The starting design is a 71-residue minibinder that lays two helices against a bacterial SUF system NifU family Fe-S cluster assembly protein.

Target sequence: MMNDLRDLYQELILEHSRKPRNFGKLDKYDYYERGSNPLCGDQYELFIKCDDRIISDISFSGSGCAISQASASVMTDVIKGKSIKTAQDYINGFSKVITNGEPSEGLPTRLQAFAGVHNFPVRVKCAILPWRILEAVIKKIEHLKNNNS

Starting binder sequence: NILEKIQEYLLYAYLDIQDELRRLAKEAARRSAERGSPGKGIVRFIIRISDILFELFRAFLRLFRRLRAAQ

Folding the sequences together gives this model.
């Protein structure tokens, strides 16, 4: 089990850092956010189309280290088509996985694979950056919904 | 155990080298756009090195997993 997750992590990093999923600007989007990590110079933008509390489409653009790019790629891949509530659960779970090394059985295995990052604090900041941007977008969505209700 | 730690360090060393190659390719592309032309050869060369390193590292990981399993 532990060796399987370690091997999965290596394959995810190799694949998603070289061939990221959902890379580029969406033709149509409802929400936009950007973020950066001054420690390593990572800079990313996130584009989200949200239909009836479902993230119907998501993409990212920008540049950064292999870990932040792989994290962004995997994030967009698992978040696409999910509800805002599920996205919030994934943000919280992933944060625990990479900071504490604590697996969460409710999380997709591809997110649990990042657990080994917790041993490398600088790498944790790279892995979390795309998720911080997603969290900021979700706060915008919740704020606008509350104002329009 | 020790083999697992060595594997982790080698992964991150590989990723750092690839990040640096990507940065150099980006800088070469920027200079080519400013001056018109000879940077395209340099960009292609850096990308080729990155592809070769990727294939070598992937082959190394397969070998290392076999060595780890033999323990």
């Amino acid at each position: 089990m532990m060796n399987d997750l370690r091997d999965l992590y290596q394959e995810l990093i190799l694949e998603h850092s070289r061939k990221p999923r959902n890379f580029g600007k969406l033709d149509k989007y409802d929400y936009y956010e950007r973020g950066s990590n001054p420690l390593c110079g990572d800079q990313y933008e996130l584009f989200i189309k949200c239909d009836d509390r479902i993230i119907s489409d998501i993409s990212f653009s920008g540049s950064g280290c292999a870990i932040s790019q792989a994290s962004a790629s995997v994030m967009t891949d698992v978040i696409k088509g999910k509800s805002i509530k599920t996205a919030q659960d994934y943000i919280n779970g992933f944060s625990k996985v990479i900071t504490n090394g604590e697996p969460s059985e409710g999380l997709p295995t591809r997110l649990q694979a990042f657990a080994g990052v917790h041993n490398f604090p600088v790498r944790v900041k790279c892995a979390i950056l795309p998720w911080r941007i997603l969290e900021a977008v979700i706060k915008k969505i919740e704020h606008l919904k509350n104002n329009n209700s | 155990n020790i083999l697992e730690k060595i594997q982790e360090y080698l992964l991150y060393a590989y990723l750092d080298i690839q990040d640096e190659l990507r940065r150099l390719a980006k800088e070469a592309a920027r200079r080519s756009a400013e001056r018109g032309s000879p940077g395209k050869g340099i960009v292609r060369f850096i990308i080729r090195i990155s592809d070769i390193l990727f294939e070598l590292f992937r082959a190394f990981l397969r070998l290392f997993r076999r060595l780890r399993a033999a323990q």

Both binder helices meet the target helix that carries R6, Y9, Q10, L14 and R18. The first also reaches target C65, A66, I67, F120 and R123. All structures and effects described here come from computation, and none has been confirmed by experiment. Each round makes one edit to the parent sequence, the best design so far, and is judged against it.

Problem. Binder R65, in the second helix, lies against target D7, forms salt bridges with D7 and E11, and hydrogen-bonds to Q10. What does R65Y do?

Solution. It comes out behind in the prediction, and the binder cannot be placed reliably. Tyrosine probably cannot replace a positive charge beside these acidic residues.

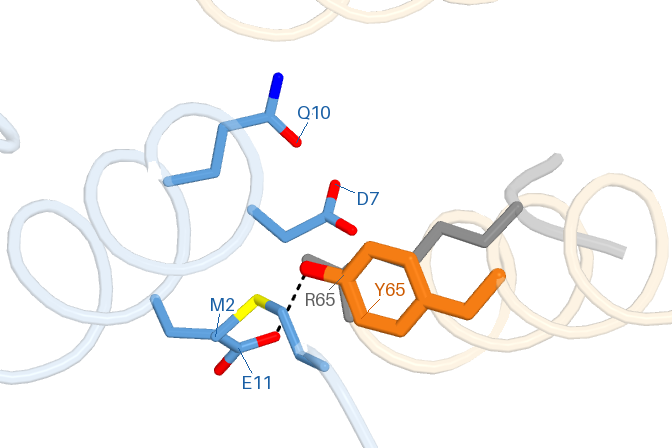
R65Y beside target D7, Q10 and E11, with the old side chain gray, the new one orange and target residues blue. These views use one predicted model apiece and draw its polar contacts as dashes; a bond that most other predictions lack is treated as absent in the text.

Problem. How does R65V fare at the same spot, facing target D7, Q10 and E11?

Solution. This too is a predicted loss. Valine only grazes D7, while binder F57 and L61 lose their contacts with target L14 and Q10. With a large and a small neutral residue both behind, arginine's charge and reach seem to matter.

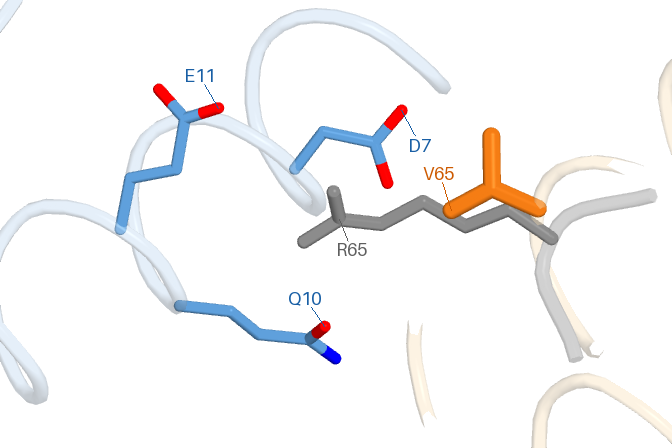
R65V with target D7, Q10 and E11.

Problem. Binder F57, in the second helix, rests on target L14. What follows from F57N?

Solution. The design ranks far lower and has no dependable placement. A small polar amide is likely a poor cover for the greasy leucine.

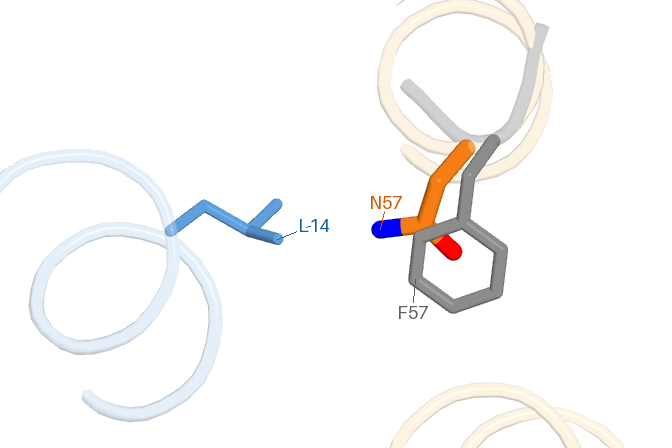
F57N with target L14.

Problem. One turn away, binder F54 lies against target L14 and R18. What is the effect of F54L?

Solution. It is computed to be unfavorable, with an uncertain binding pose. Leucine is still hydrophobic, so the missing feature may be a broad ring that spans both residues.

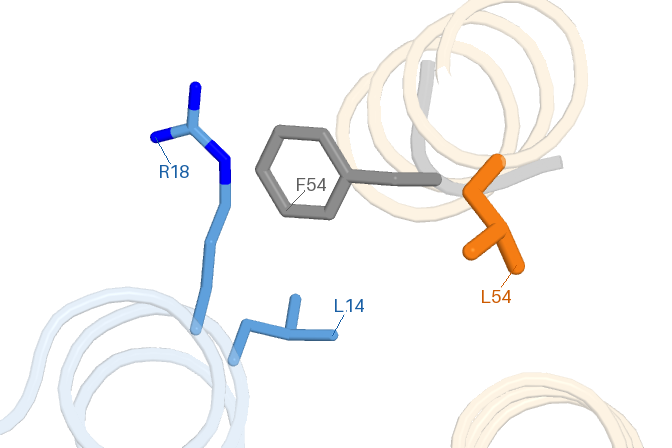
F54L with target L14 and R18.

Problem. Binder D16, in the first helix, makes a salt bridge with target R123. How does D16A compare?

Solution. It is expected to be a weaker binder. Alanine makes no lasting contact, and binder L61 and R65 lose their interactions with target Q10. The salt bridge may help hold the whole binder in register.

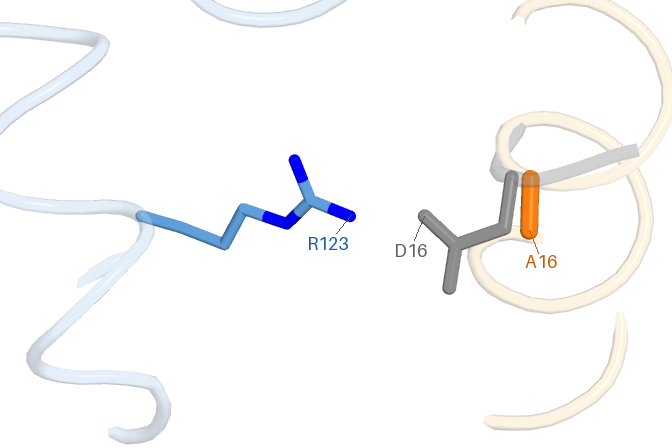
D16A with target R123.

Problem. Binder L11, in the first helix, sits against target Y9. What happens with L11K?

Solution. The predicted loss is large, and no trustworthy arrangement emerges. Burying a charge in a largely nonpolar patch is the likely cost.

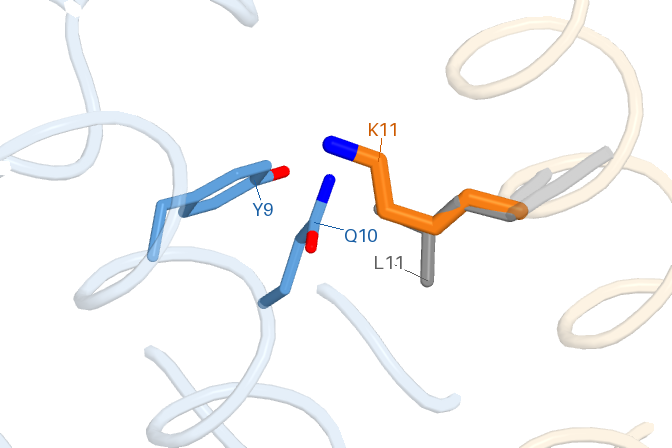
L11K with target Y9 and Q10.

Problem. Binder S50, in the second helix, just brushes target R18. What does S50T bring?

Solution. It ranks lower, and its position on the target is uncertain. So light a contact does not explain this, though threonine's branched side chain may suit the helix less well.

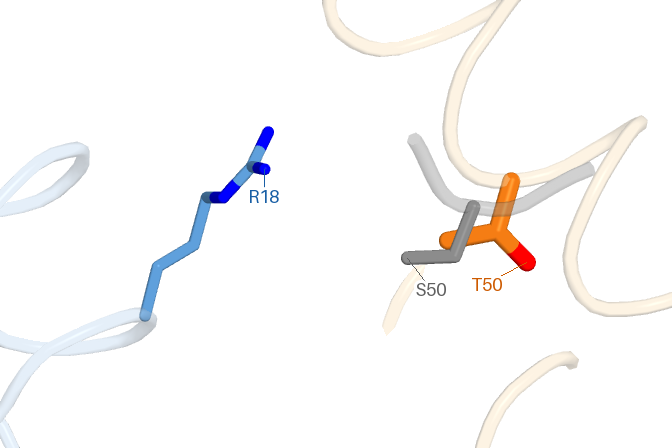
S50T with target R18.

Problem. The next round returns to binder F54, on target L14 and R18. How does F54Y fare?

Solution. It comes out ahead in the prediction, and F54Y enters the parent sequence. Tyrosine keeps both contacts, and binder R58 now pairs with target E11 and leans on L14. Binder E8 loses its salt bridge to target R6, and L61 slips off Q10. The ring probably preserves the fit while the hydroxyl suits the polar surroundings of R18, although it shows no hydrogen bond to the target.

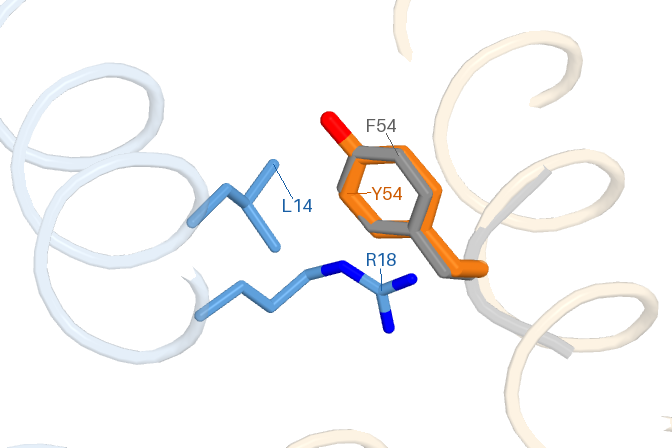
F54Y with target L14 and R18.

Problem. Binder E4, early in the first helix, lies along target R6 and forms a salt bridge with it. What does E4D do?

Solution. The ranking is essentially unchanged, so the parent sequence stays. Aspartate still touches R6 but loses the salt bridge, and binder R68 comes near that like-charged arginine. The bridge seems to count for little in this setting.

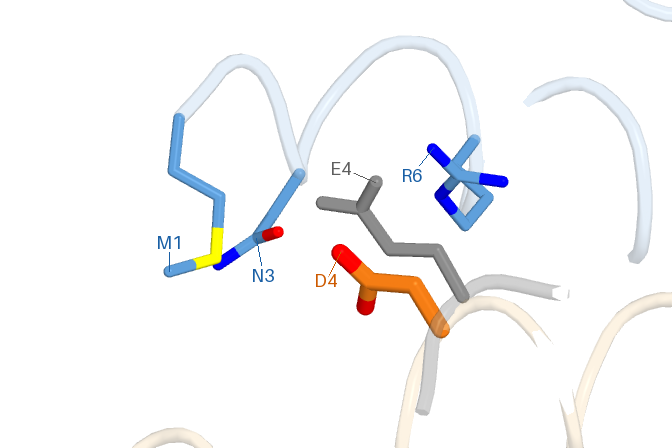
E4D with target M1, N3 and R6.

Problem. Binder D19, in the first helix, touches target loop residue C65 and hydrogen-bonds to the backbone of A66. What is the result of D19S?

Solution. The edit is computed to be unfavorable. Serine holds no steady contact, and new links from binder Q7 to target D7 and binder E8 to target R6 do not compensate. Aspartate probably has the reach and charge to accept a bond from the backbone where a target helix begins.

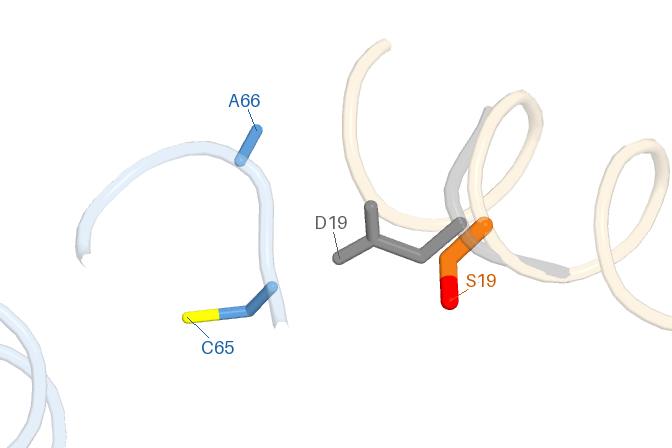
D19S with target C65 and A66.

Problem. Binder Y14, in the first helix, lies on target L14. How does Y14R turn out?

Solution. It falls far behind in the prediction, with no reliable docking. Arginine likely covers the leucine poorly, and it may also be repelled by nearby target R18.

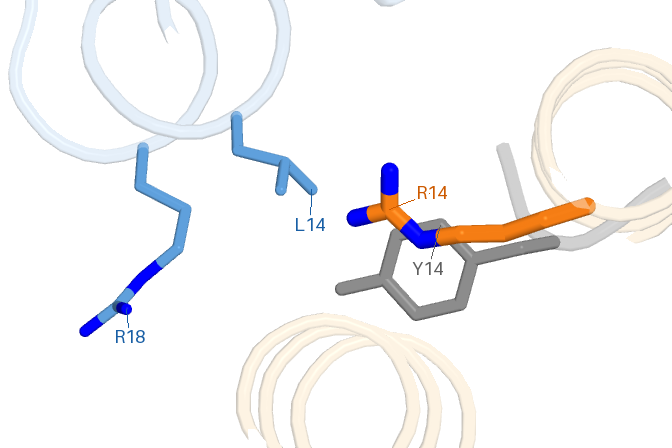
Y14R with target L14 and R18.

Problem. Binder Y12, in the first helix, hydrogen-bonds to target Y9 and nestles against Y9, I67, F120 and R123. What does Y12F change?

Solution. A weaker binder is expected. Phenylalanine keeps I67, F120 and R123 but loses all contact with Y9. Binder E8 regains its bridge to target R6, while R68 leaves target N3. Since the edit removes only a hydroxyl, that group's hydrogen bond is probably valuable.

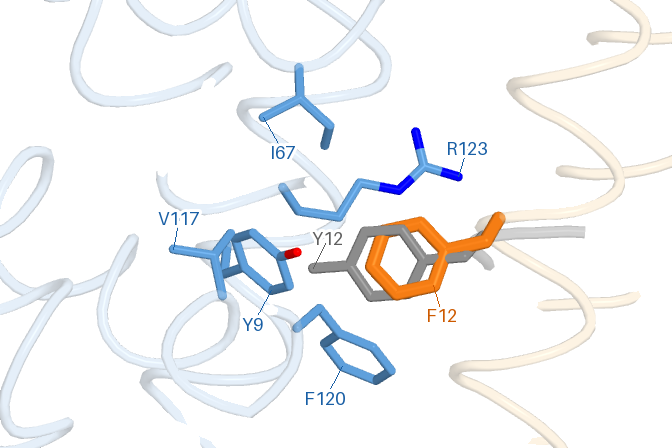
Y12F with target Y9, I67, F120 and R123.

Problem. Binder L61, in the second helix, now only skims target Q10 and L14. How does L61M rank?

Solution. It ranks lower. Methionine grazes Q10 alone, binder R58 comes off target L14, and binder R65 loses its hydrogen bond to Q10. Leucine may matter mostly by supporting its neighbors.

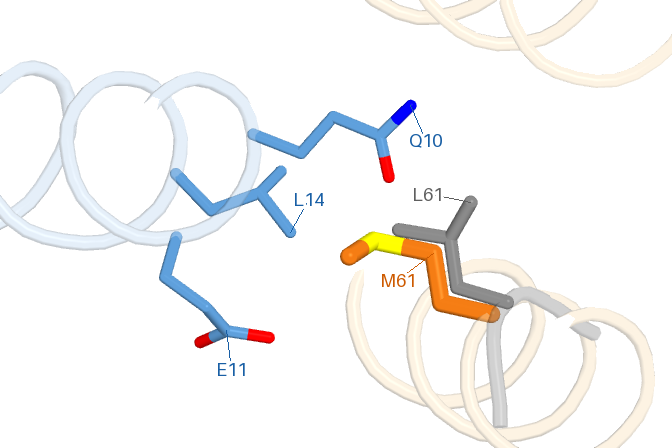
L61M with target Q10, E11 and L14.

Problem. Binder L11 still rests on target Y9. What comes of L11F?

Solution. This is a predicted gain, and L11F joins F54Y in the parent sequence. The ring reaches target Y9, Q10, I13 and L14, apparently filling space that leucine leaves open. Hydrogen bonds appear from binder E4, K26 and S50 to target N3, S63 and R18, respectively. Some packing is lost: binder E4 on target R6, Y12 on I67, and L15 on A66.

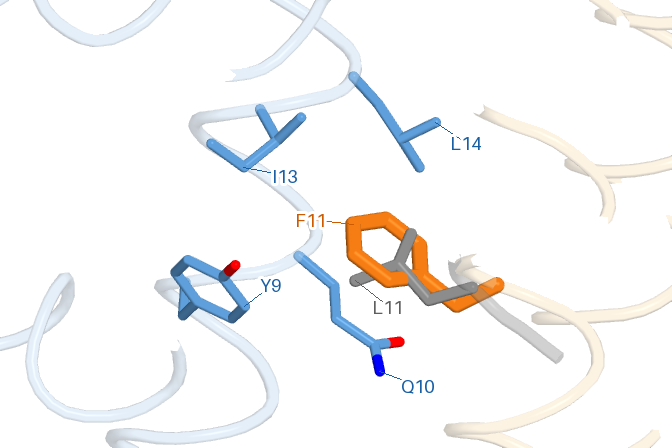
L11F with target Y9, Q10, I13 and L14.

Problem. Binder Y12 now hydrogen-bonds to target Y9 and contacts F120 and R123. What is the effect of Y12W?

Solution. It comes out behind in the prediction. Tryptophan touches Y9, I67, F120 and R123, binder E8 bonds to target Q10, and binder Y54 settles against target L14. However, the hydrogen bond from position 12 to Y9 is gone, as with phenylalanine, and extra surface apparently cannot replace it.

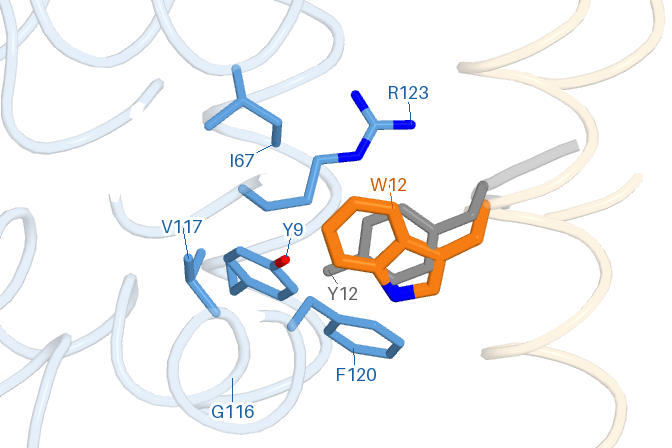
Y12W with target Y9, I67, F120 and R123.

Problem. In the current parent sequence, binder E4 hydrogen-bonds to target N3. What does E4D do here?

Solution. This time it is computed to be favorable, and E4D is carried forward. Aspartate forms a salt bridge with target R6, and binder R68 settles on N3, while R65 lies less closely against target E11. The same edit was neutral before L11F, so a shift in the binder's seating may now favor the shorter acid.

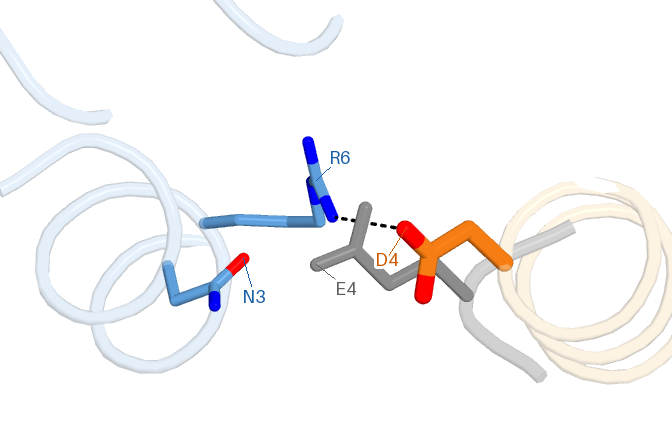
E4D with target N3 and R6.

Problem. Binder L15, in the first helix, fits against target I13, A66 and I67. How does L15V fare?

Solution. It is expected to be a much weaker binder. Valine only brushes those residues and R123. Binder Y12 loses its packing against target Y9 and R68 leaves N3, although binder Q7 and Y54 gain contacts. The shorter side chain probably leaves a hydrophobic hollow underfilled.

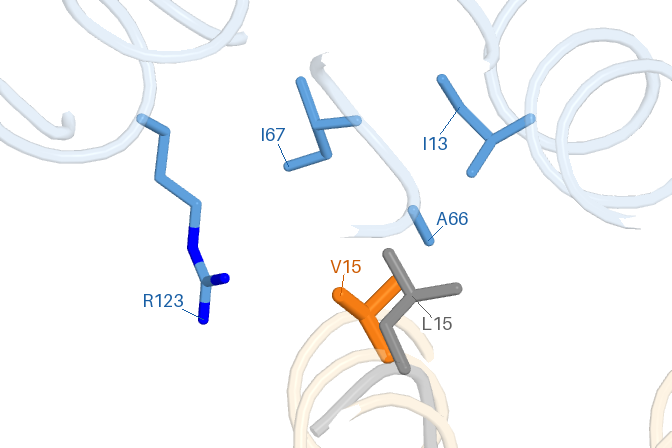
L15V with target I13, A66, I67 and R123.

Problem. With D4 in place, binder Y12 hydrogen-bonds to target Y9 and lies against Y9, F120 and R123. What does Y12W do in this background?

Solution. The design ranks far lower. Tryptophan adds I67 to those contacts but again gives up the hydrogen bond. Binder Q7 and E8 form new hydrogen bonds, and R68 leaves target N3. The result supports a role for the tyrosine hydroxyl, though the contacts do not explain the larger drop.

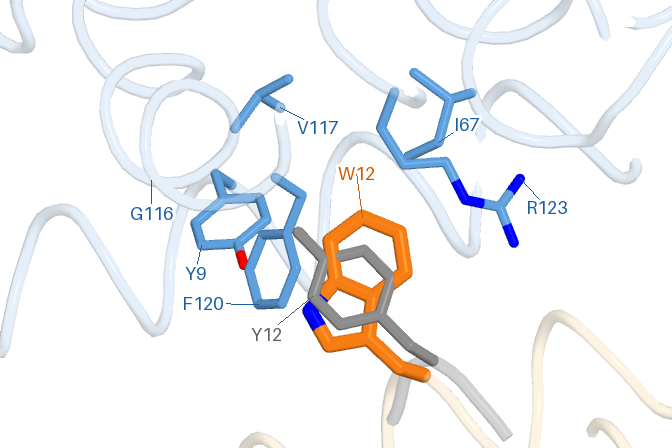
Y12W with target Y9, I67, F120 and R123.

Problem. Binder I6, in the first helix, has no lasting contact with the target. What follows from I6L?

Solution. It is a predicted loss. Leucine makes no steady contact either, yet binder R58, R65 and R68 lose their packing on target L14, D7 and N3, while binder Q7 and Y54 gain contacts. The effect is presumably indirect, perhaps through the way the binder's helices fit together.

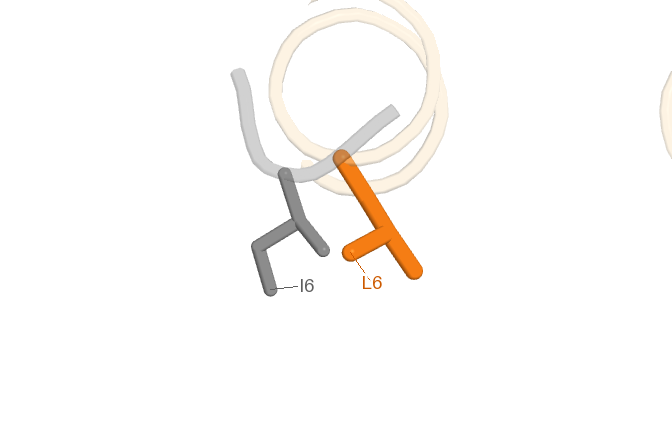
I6L, with no target residue near enough to be drawn.

The best design overall carries E4D, L11F and F54Y. It ranks far higher than the starting design, and its interface is predicted with confidence.

Final binder sequence: NILDKIQEYLFYAYLDIQDELRRLAKEAARRSAERGSPGKGIVRFIIRISDILYELFRAFLRLFRRLRAAQ

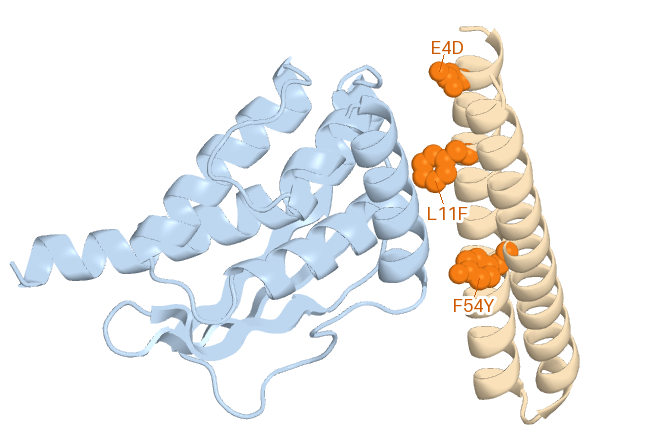
The final complex, with the target pale blue, the binder pale orange and the side chains that differ from the start as orange spheres.

For this target, the predictions favor a hydrophobic, largely aromatic center. Binder position 11 does best with phenylalanine over target Y9, Q10, I13 and L14, while Y14 and F57 cover target L14. Position 15 needs leucine's reach toward target I13, A66 and I67. Tyrosine is preferred at 12, where it hydrogen-bonds to target Y9, and at 54, beside target R18.

Around that center, they favor matched polar partners: binder D16 for target R123, D19 for the backbone of A66, R65 for D7 and E11, and, with F11 present, D4 for R6. They disfavor charged or small polar residues in the center, shortening L15, neutralizing the charged anchors and replacing Y12 with another ring. Even conservative swaps at binder I6, S50 and L61 rank lower, so a position with little target contact should not be assumed free to change.